The starting design is a 115-residue nanobody directed at a luciferase-like domain-containing protein from Nonomuraea. It sits against the C-terminal part of the target, covering two helices and the strand beside them. All structures and outcomes described here come from computational modelling of the complex, and none has been measured. Residues are numbered sequentially along each chain, without an antibody numbering scheme.

Target sequence: MLQLAAERACGAHPLGMPVKHTHRARSLLGPQALLAVTQLVVLDSSRARAAELARAYAAAALPNRLALLRDLGFDDATSLSDRPVDALVATGGPEDIARRVELHLDAGADHVSLHVLTATPDEPPLRQWHELAAQLL

Starting design: EVQLVESGGGLVQAGESLRLSCAASGSTSYYLMMGWYRQPPGKQREGVAAIIFGIPPIYAESVKGRFAISKANAKNTVYLQMNSLRPEDTAVYYCKVLRGGEYYWGQGTQVTVSS

The two are predicted to dock like this:
Amino acid sequence: MLQLAAERACGAHPLGMPVKHTHRARSLLGPQALLAVTQLVVLDSSRARAAELARAYAAAALPNRLALLRDLGFDDATSLSDRPVDALVATGGPEDIARRVELHLDAGADHVSLHVLTATPDEPPLRQWHELAAQLL
Amino acid sequence: EVQLVESGGGLVQAGESLRLSCAASGSTSYYLMMGWYRQPPGKQREGVAAIIFGIPPIYAESVKGRFAISKANAKNTVYLQMNSLRPEDTAVYYCKVLRGGEYYWGQGTQVTVSS
């Protein structure tokens, strides 16, 4: 995927990949190709609910990402410990999310989009966005 | 480091309009949040308006319908259009941004609204 995009001078749009993957993607694409990443986030003030939701999504993503995560140095990915889960899903307050966005930019992303994970994925996450906005104002 | 420079403050009469600008220094226009806060005389600093990546602008209730925040992406600049100004809008207005997990503040610009 990334190698084909680099060969055609196209862009790449990784979804839910760690910052280490952004580093690798930029290296494989070269300096000119568009790299637009989507960071998965959980916007919940309860640390316990945020961790549970992040772990659930990491578990669902794991079958398709296990080899890649191990290659990136996440040898304990199948245990769903905090390290591989945090690498896939950002949680916390606005400062934590802004810090994660900066890490992707520093790793070579041209753009970073945020995808909010919720317990009800069929519904738009408007409440979660409004709660984030309230913390900032 | 991000440096913020506000401009556009001044003395105006009630009912008039004023437009504030905040230019952010640095190599990028990518900020999670850019916003305006104000400190009225003898009061605590309060939020006025903010632009957050991915959602429509948000406003304090006291300014909804009168103030509009906007951003010029190519210029690292956020604006506050203040219409129908009232004496209670008199304050020092501050620009604030969130970048890389850190908040940055401008030095402020005075807005004075006479009756």
């Amino acid at each position: 995927m990334l190698q084909l995009a680099a060969e055609r001078a196209c862009g790449a749009h990784p979804l839910g990949m760690p910052v280490k993957h952004t580093h690798r993607a930029r290296s494989l694409l070269g300096p000119q190709a568009l790299l637009a990443v989507t960071q998965l986030v959980v916007l919940d003030s309860s640390r316990a609910r945020a961790a549970e939701l992040a772990r659930a999504y990491a578990a669902a993503a794991l079958p398709n990402r296990l080899a890649l995560l191990r290659d990136l140095g996440f040898d304990d990915a199948t245990s769903l410990s905090d390290r591989p889960v945090d690498a896939l899903v950002a949680t916390g307050g606005p400062e934590d999310i802004a810090r994660r966005v900066e890490l992707h930019l520093d790793a070579g992303a041209d753009h970073v989009s945020l995808h909010v994970l919720t317990a009800t994925p069929d519904e738009p996450p408007l409440r979660q966005w409004h709660e984030l906005a309230a913390q900032l104002l | 480091e991000v440096q913020l420079v506000e401009s556009g403050g001044g003395l105006v009469q009630a009912g008039e309009s004023l437009r504030l600008s905040c230019a952010a220094s640095g190599s990028t226009s990518y900020y999670l949040m850019m916003g305006w806060y104000r400190q009225p005389p003898g009061k605590q600093r309060e939020g006025v308006a903010a632009i957050i990546f991915g959602i429509p602008p948000i406003y304090a209730e006291s300014v909804k319908g009168r103030f509009a925040i906007s951003k010029a992406n190519a210029k690292n600049t956020v604006y506050l259009q203040m219409n129908s100004l009232r004496p209670e809008d008199t304050a020092v207005y501050y620009c604030k941004v969130l970048r890389g997990g850190e908040y940055y503040w401008g030095q402020g610009t005075q807005v004075t609204v006479s009756s």

CDR3 lies along the first of these helices. The binder's Leu98 rests on the target's Pro94, Glu95 and Ala98, its Arg99 forms a salt bridge with Glu102, and its Tyr103 hydrogen-bonds to Glu95. From CDR1, Tyr30 meets the target's Leu105 and Val112, Leu32 touches Ala98, and Met33 touches Leu136. CDR2 spreads Ile52, Ile55 and Ile58 over the target's Trp129, Ala133, Leu136 and Leu137, while Phe53 covers Ser113 and Leu114 in the strand. The framework residue Tyr37 hydrogen-bonds to the backbone of the target's Leu136. Each mutant is built on and compared with the best design so far, called the reference, and all mutations are in the binder.

With I52V, predicted binding is essentially unchanged. Ile52 in CDR2 contacts the target's Ala133 and Leu136, whereas valine, one carbon shorter, keeps only Leu136. The contact with Ala133 therefore seems to matter little at this position. The starting design remains the reference.

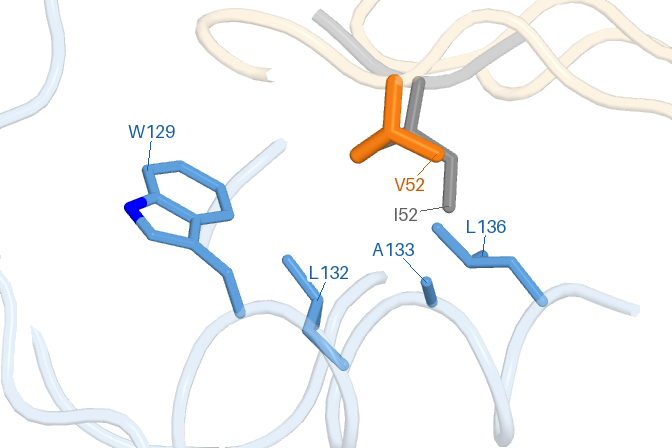
The I52V mutation near the target's Trp129, Leu132, Ala133 and Leu136, with the old side chain in gray, the new one in orange and target residues in blue. Throughout, dashed lines are the polar contacts of just the one model drawn; only those that persist from model to model count as bonds in the text.

The Y30E mutant is predicted to bind worse. Tyr30 lies against the target's Leu105 and Val112 and hydrogen-bonds to the Val112 backbone. The mutant cannot be placed reliably, so its contacts are unknown, but a charged carboxylate is probably a poor substitute for a ring on this nonpolar patch.

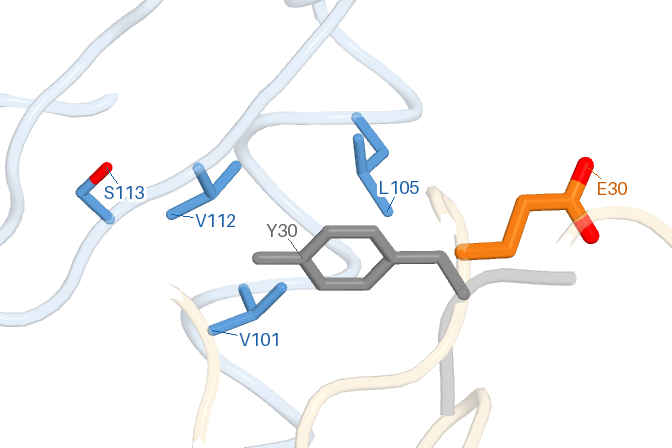
The Y30E mutation with the target's Val101, Leu105, Val112 and Ser113.

G100Q also comes out behind in the prediction. Gly100 in CDR3 only grazes the target's Ala98, Arg99 and Glu102, and the glutamine mutant has no dependable docked position. A side chain may crowd the helix here, or the loop may need a backbone shape that glycine adopts more easily.

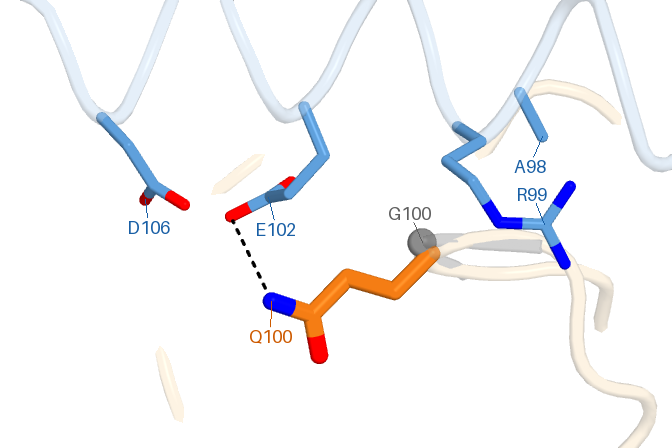
The G100Q mutation with the target's Ala98, Arg99, Glu102 and Asp106.

L32R reduces predicted binding. Leu32 in CDR1 touches the target's Ala98, and with arginine the model no longer settles on a binding mode. A likely reason is the cost of stripping water from a charged group to set it against a nonpolar part of the helix.

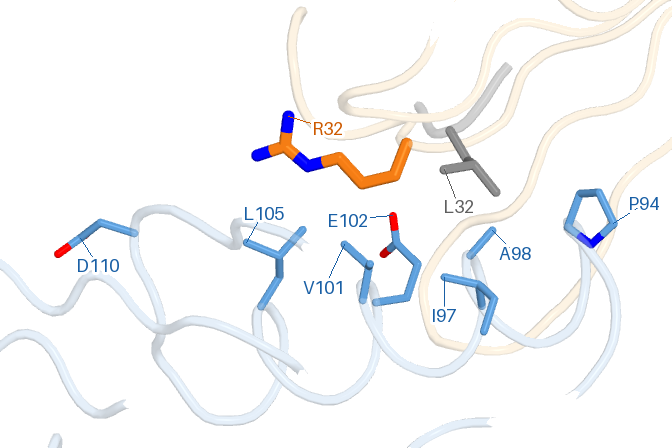
The L32R mutation beside the target helix carrying Pro94, Ile97, Ala98, Val101 and Glu102.

The R99Y mutant is likewise predicted to bind worse. The binder's Arg99 lies against the target's Glu102 and forms a salt bridge with it, which neutral tyrosine cannot reproduce. Losing that charge pair is a plausible cause, although the mutant's placement is too uncertain to show what the tyrosine does.

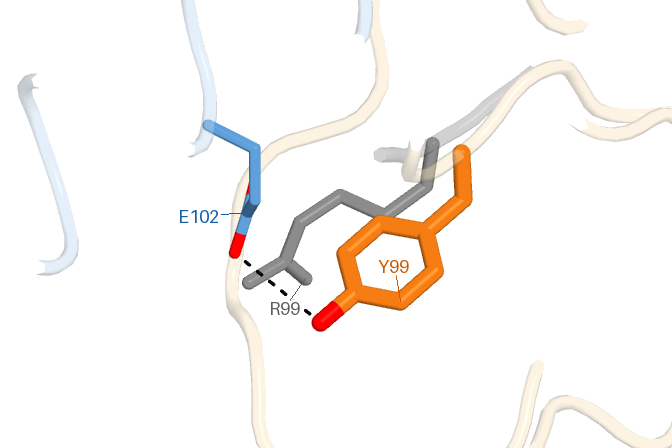
The R99Y mutation with the target's Glu102.

L32K comes out behind in the prediction, and the starting design is still the reference. Lysine replaces the leucine that touches the target's Ala98, and no trustworthy complex emerges. Together with the arginine result, this suggests that the site does not accommodate a positive charge, even on a long, flexible side chain.

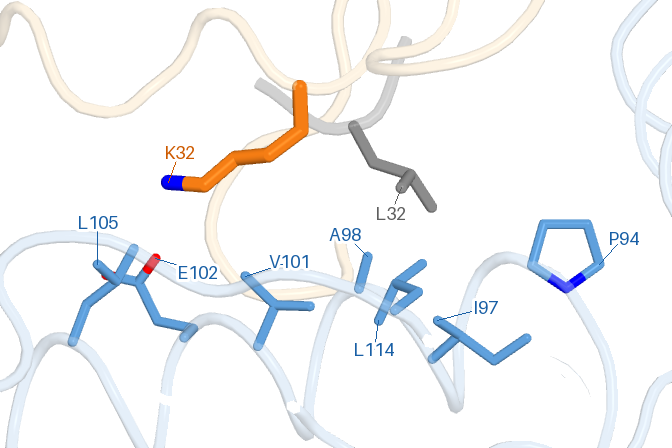
The L32K mutant laid onto the earlier design's pose, near the target's Ile97, Ala98, Val101 and Leu114.

With L32F, predicted binding is greatly improved. Where leucine touches only the target's Ala98, phenylalanine also reaches Pro94, Ile97 and Leu132, spanning both helices. The larger ring appears to fill a hydrophobic recess that leucine leaves partly empty, and it does so without burying a polar group. This mutant becomes the reference.

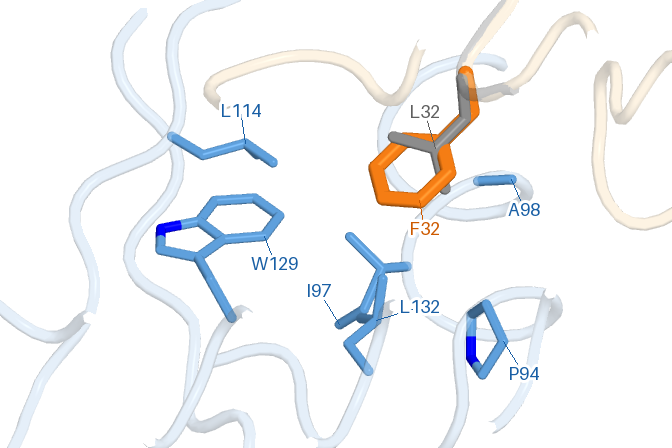
The L32F mutation among the target's Pro94, Ile97, Ala98, Leu114 and Leu132.

The double mutant Y30F+L98I is predicted to bind much worse and is not retained. In the reference, Tyr30 contacts the target's Val101 and Leu105 and hydrogen-bonds to the Val112 backbone, while Leu98 covers Pro94, Glu95 and Ala98. Phenylalanine lacks the tyrosine hydroxyl, and isoleucine branches closer to the backbone than leucine, which could spoil the fit against the helix. The mutant has no reliable binding mode, and this comparison cannot divide the loss between the two mutations.

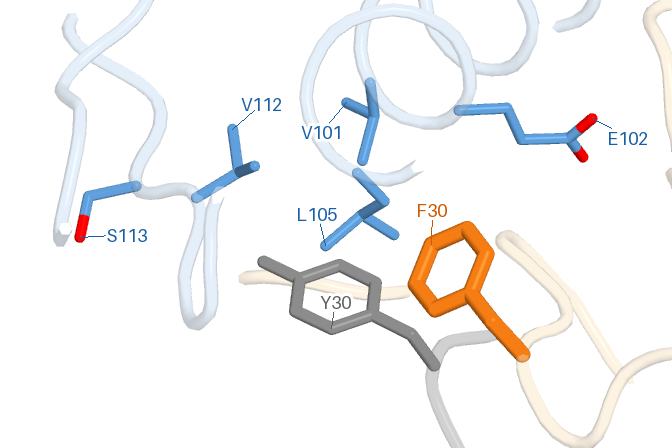
The Y30F mutation with the target's Val101, Glu102, Leu105 and Val112.

I52M+Y59F also falls far behind in the prediction, leaving the reference as it is. Ile52 now contacts the target's Leu132, Ala133 and Leu136, and methionine keeps both leucines but loses Ala133. Position 59 in CDR2 merely brushes the target's Leu137 with either ring. These small differences do not explain so large a drop, especially as valine gave up Ala133 without evident cost, and neither mutation can be singled out.

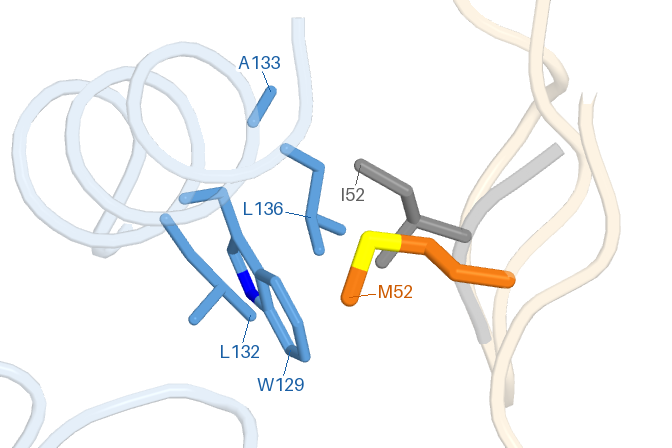
The I52M mutation with the target's Trp129, Leu132, Ala133 and Leu136.

Y30F+G54Q improves predicted binding and becomes the reference. Phe30 gives up the hydrogen bond to the target's Val112 but lies along Val101, Glu102 and Leu105. In CDR2, Gly54 has no consistent contact, whereas Gln54 rests against the target's Leu114 and Trp129 and hydrogen-bonds to the Leu114 backbone. Glutamine suits such a site because its methylene groups can lie on nonpolar residues while its amide pairs with an exposed peptide group. Elsewhere, the backbone of the binder's Gly100 gains a hydrogen bond to the target's Glu102, and Phe32 loses touch with Pro94. The gain belongs to the two mutations together. Since Phe30 is tolerated here, L98I becomes the likelier source of the loss in Y30F+L98I, although it is not tested alone.

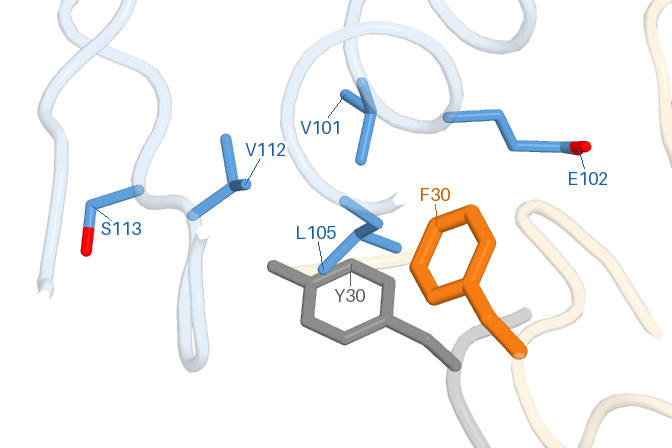
The Y30F mutation alongside the target's Val101, Glu102, Leu105 and Val112.

F32T sharply reduces predicted binding. In the current reference, Phe32 sits among the target's Ile97, Ala98 and Leu114, and with threonine the model finds no convincing placement. A small, polar side chain would presumably leave the recess unfilled and bring a hydroxyl into nonpolar surroundings.

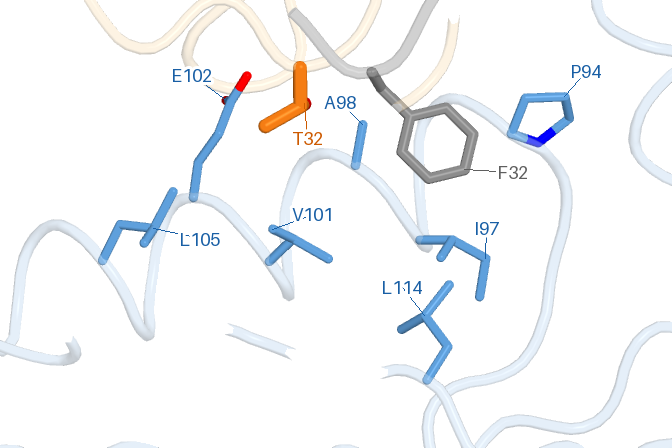
The F32T mutation with the target's Ile97, Ala98, Val101 and Leu114.

The F30N+R99H mutant is predicted to bind worse. Phe30 covers the target's Val101, Glu102 and Leu105, but Asn30 makes no lasting contact. His99 still touches the target's Glu102, though without the salt bridge that arginine makes. The hydrogen bond from the Gly100 backbone to Glu102 disappears as well, while Gln54 picks up a contact with the target's Ser113. Either mutation could account for the loss, which agrees with the single mutants in suggesting a preference for a ring at position 30 and arginine at position 99.

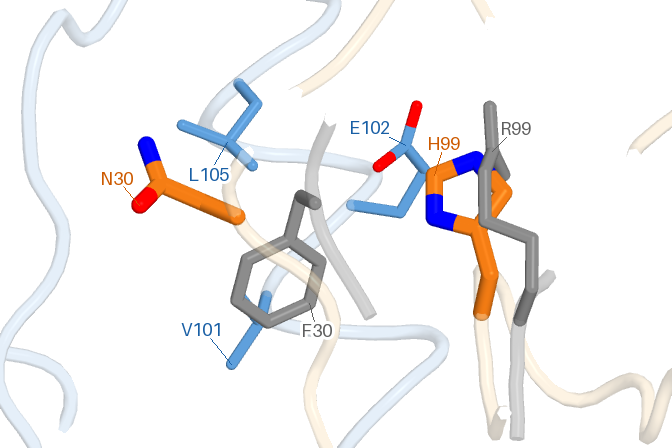
The F30N+R99H mutations with the target's Val101, Glu102 and Leu105.

I55L leaves predicted binding about the same. Isoleucine and leucine both lie against the target's Trp129, so this contact seems indifferent to where the side chain branches. The binder's Phe53 gains contacts with the target's Val101 and Val112, but these bring no clear benefit, and the reference keeps Ile55.

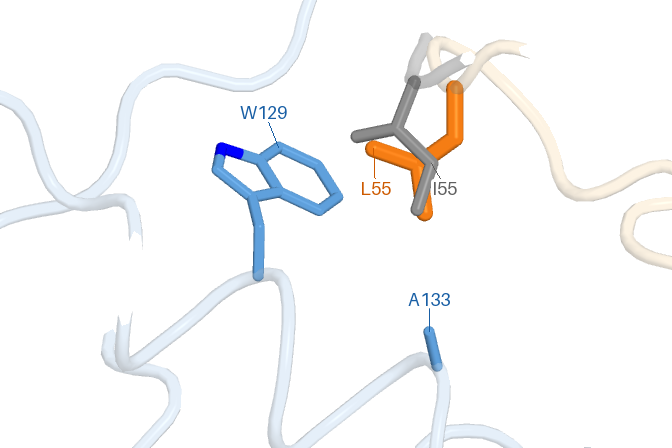
The I55L mutation with the target's Trp129 and Ala133.

F32Y comes out far behind in the prediction. Tyrosine adds only a hydroxyl to the ring that contacts the target's Ile97, Ala98 and Leu114, yet the mutant can no longer be docked with confidence. The recess may have neither room nor a hydrogen-bonding partner for that group. Taken together, the residues tried at position 32 point to a need for a large side chain that is entirely nonpolar.

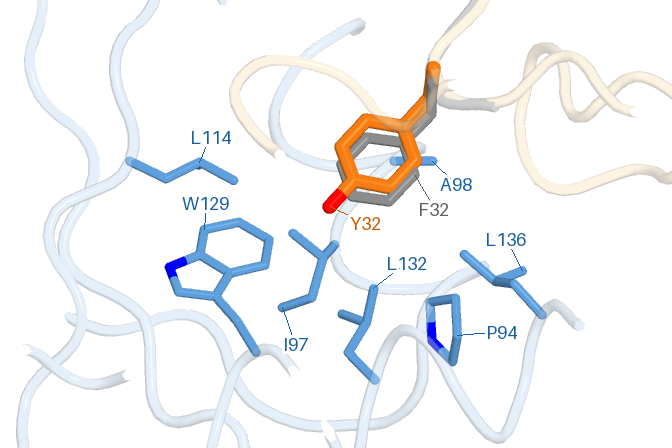
The F32Y mutant laid onto the earlier design's pose, among the target's Ile97, Ala98, Leu114 and Leu132.

The I58V mutant is predicted to bind better and becomes the reference. Valine touches the same target residues as isoleucine, Ala133 and Leu137, so the contacts do not account for the gain. The shorter side chain may simply fit more easily against the end of the helix.

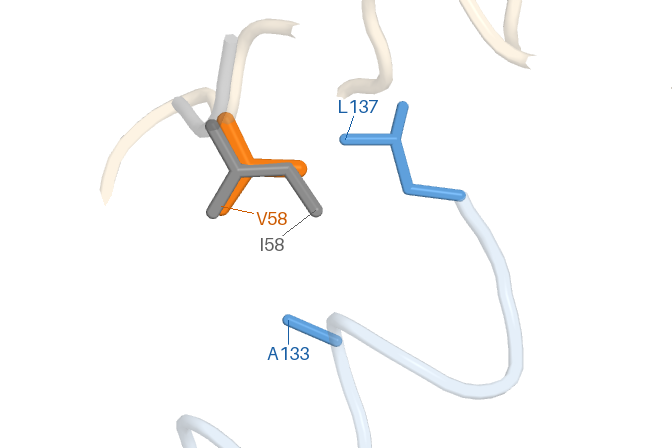
The I58V mutation with the target's Ala133 and Leu137.

The best design overall thus carries Y30F+L32F+G54Q+I58V. It is predicted to bind far better than the starting design, and its interface is modelled with confidence.

Final design: EVQLVESGGGLVQAGESLRLSCAASGSTSFYFMMGWYRQPPGKQREGVAAIIFQIPPVYAESVKGRFAISKANAKNTVYLQMNSLRPEDTAVYYCKVLRGGEYYWGQGTQVTVSS

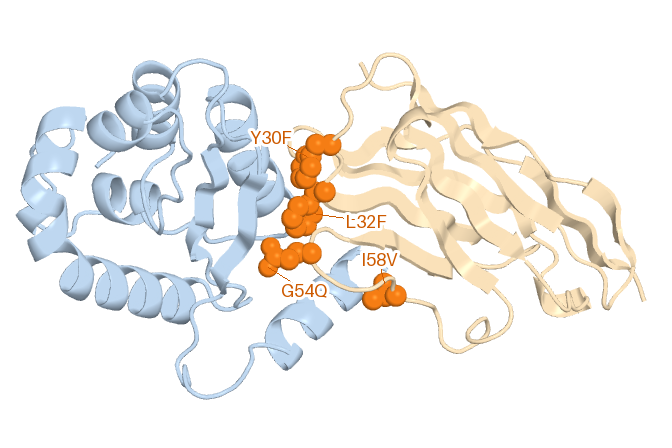
The whole final complex, with the target in pale blue, the binder in pale orange and the side chains that differ from the start as orange spheres.

Against this target, the predictions favor a largely hydrophobic interface with a few well-placed polar contacts. The clearest preference is for phenylalanine at binder position 32, against the target's Ile97, Ala98 and Leu114. Position 30 appears to need an aromatic ring over the target's Val101 and Leu105. In CDR2, moderately sized aliphatic residues suit the surface running from the target's Trp129 to Leu137, with isoleucine or valine at position 52, isoleucine or leucine at 55, and preferably valine at 58. Gln54, favored in combination with Phe30, bonds to the backbone of the target's Leu114. In CDR3, the models favor keeping Arg99 and Gly100 opposite the target's Glu102. The binder's Leu98 and the hydrogen bonds from its Tyr37 and Tyr103 persist from the start, although their individual contributions are untested.

The predictions argue against charged or hydroxyl-bearing side chains at position 32, glutamate at 30, loss of the positive charge at 99, and glutamine at 100. Asn30, Met52, Phe59 and Ile98 also call for caution, but each appears only in a double mutant and cannot be blamed alone.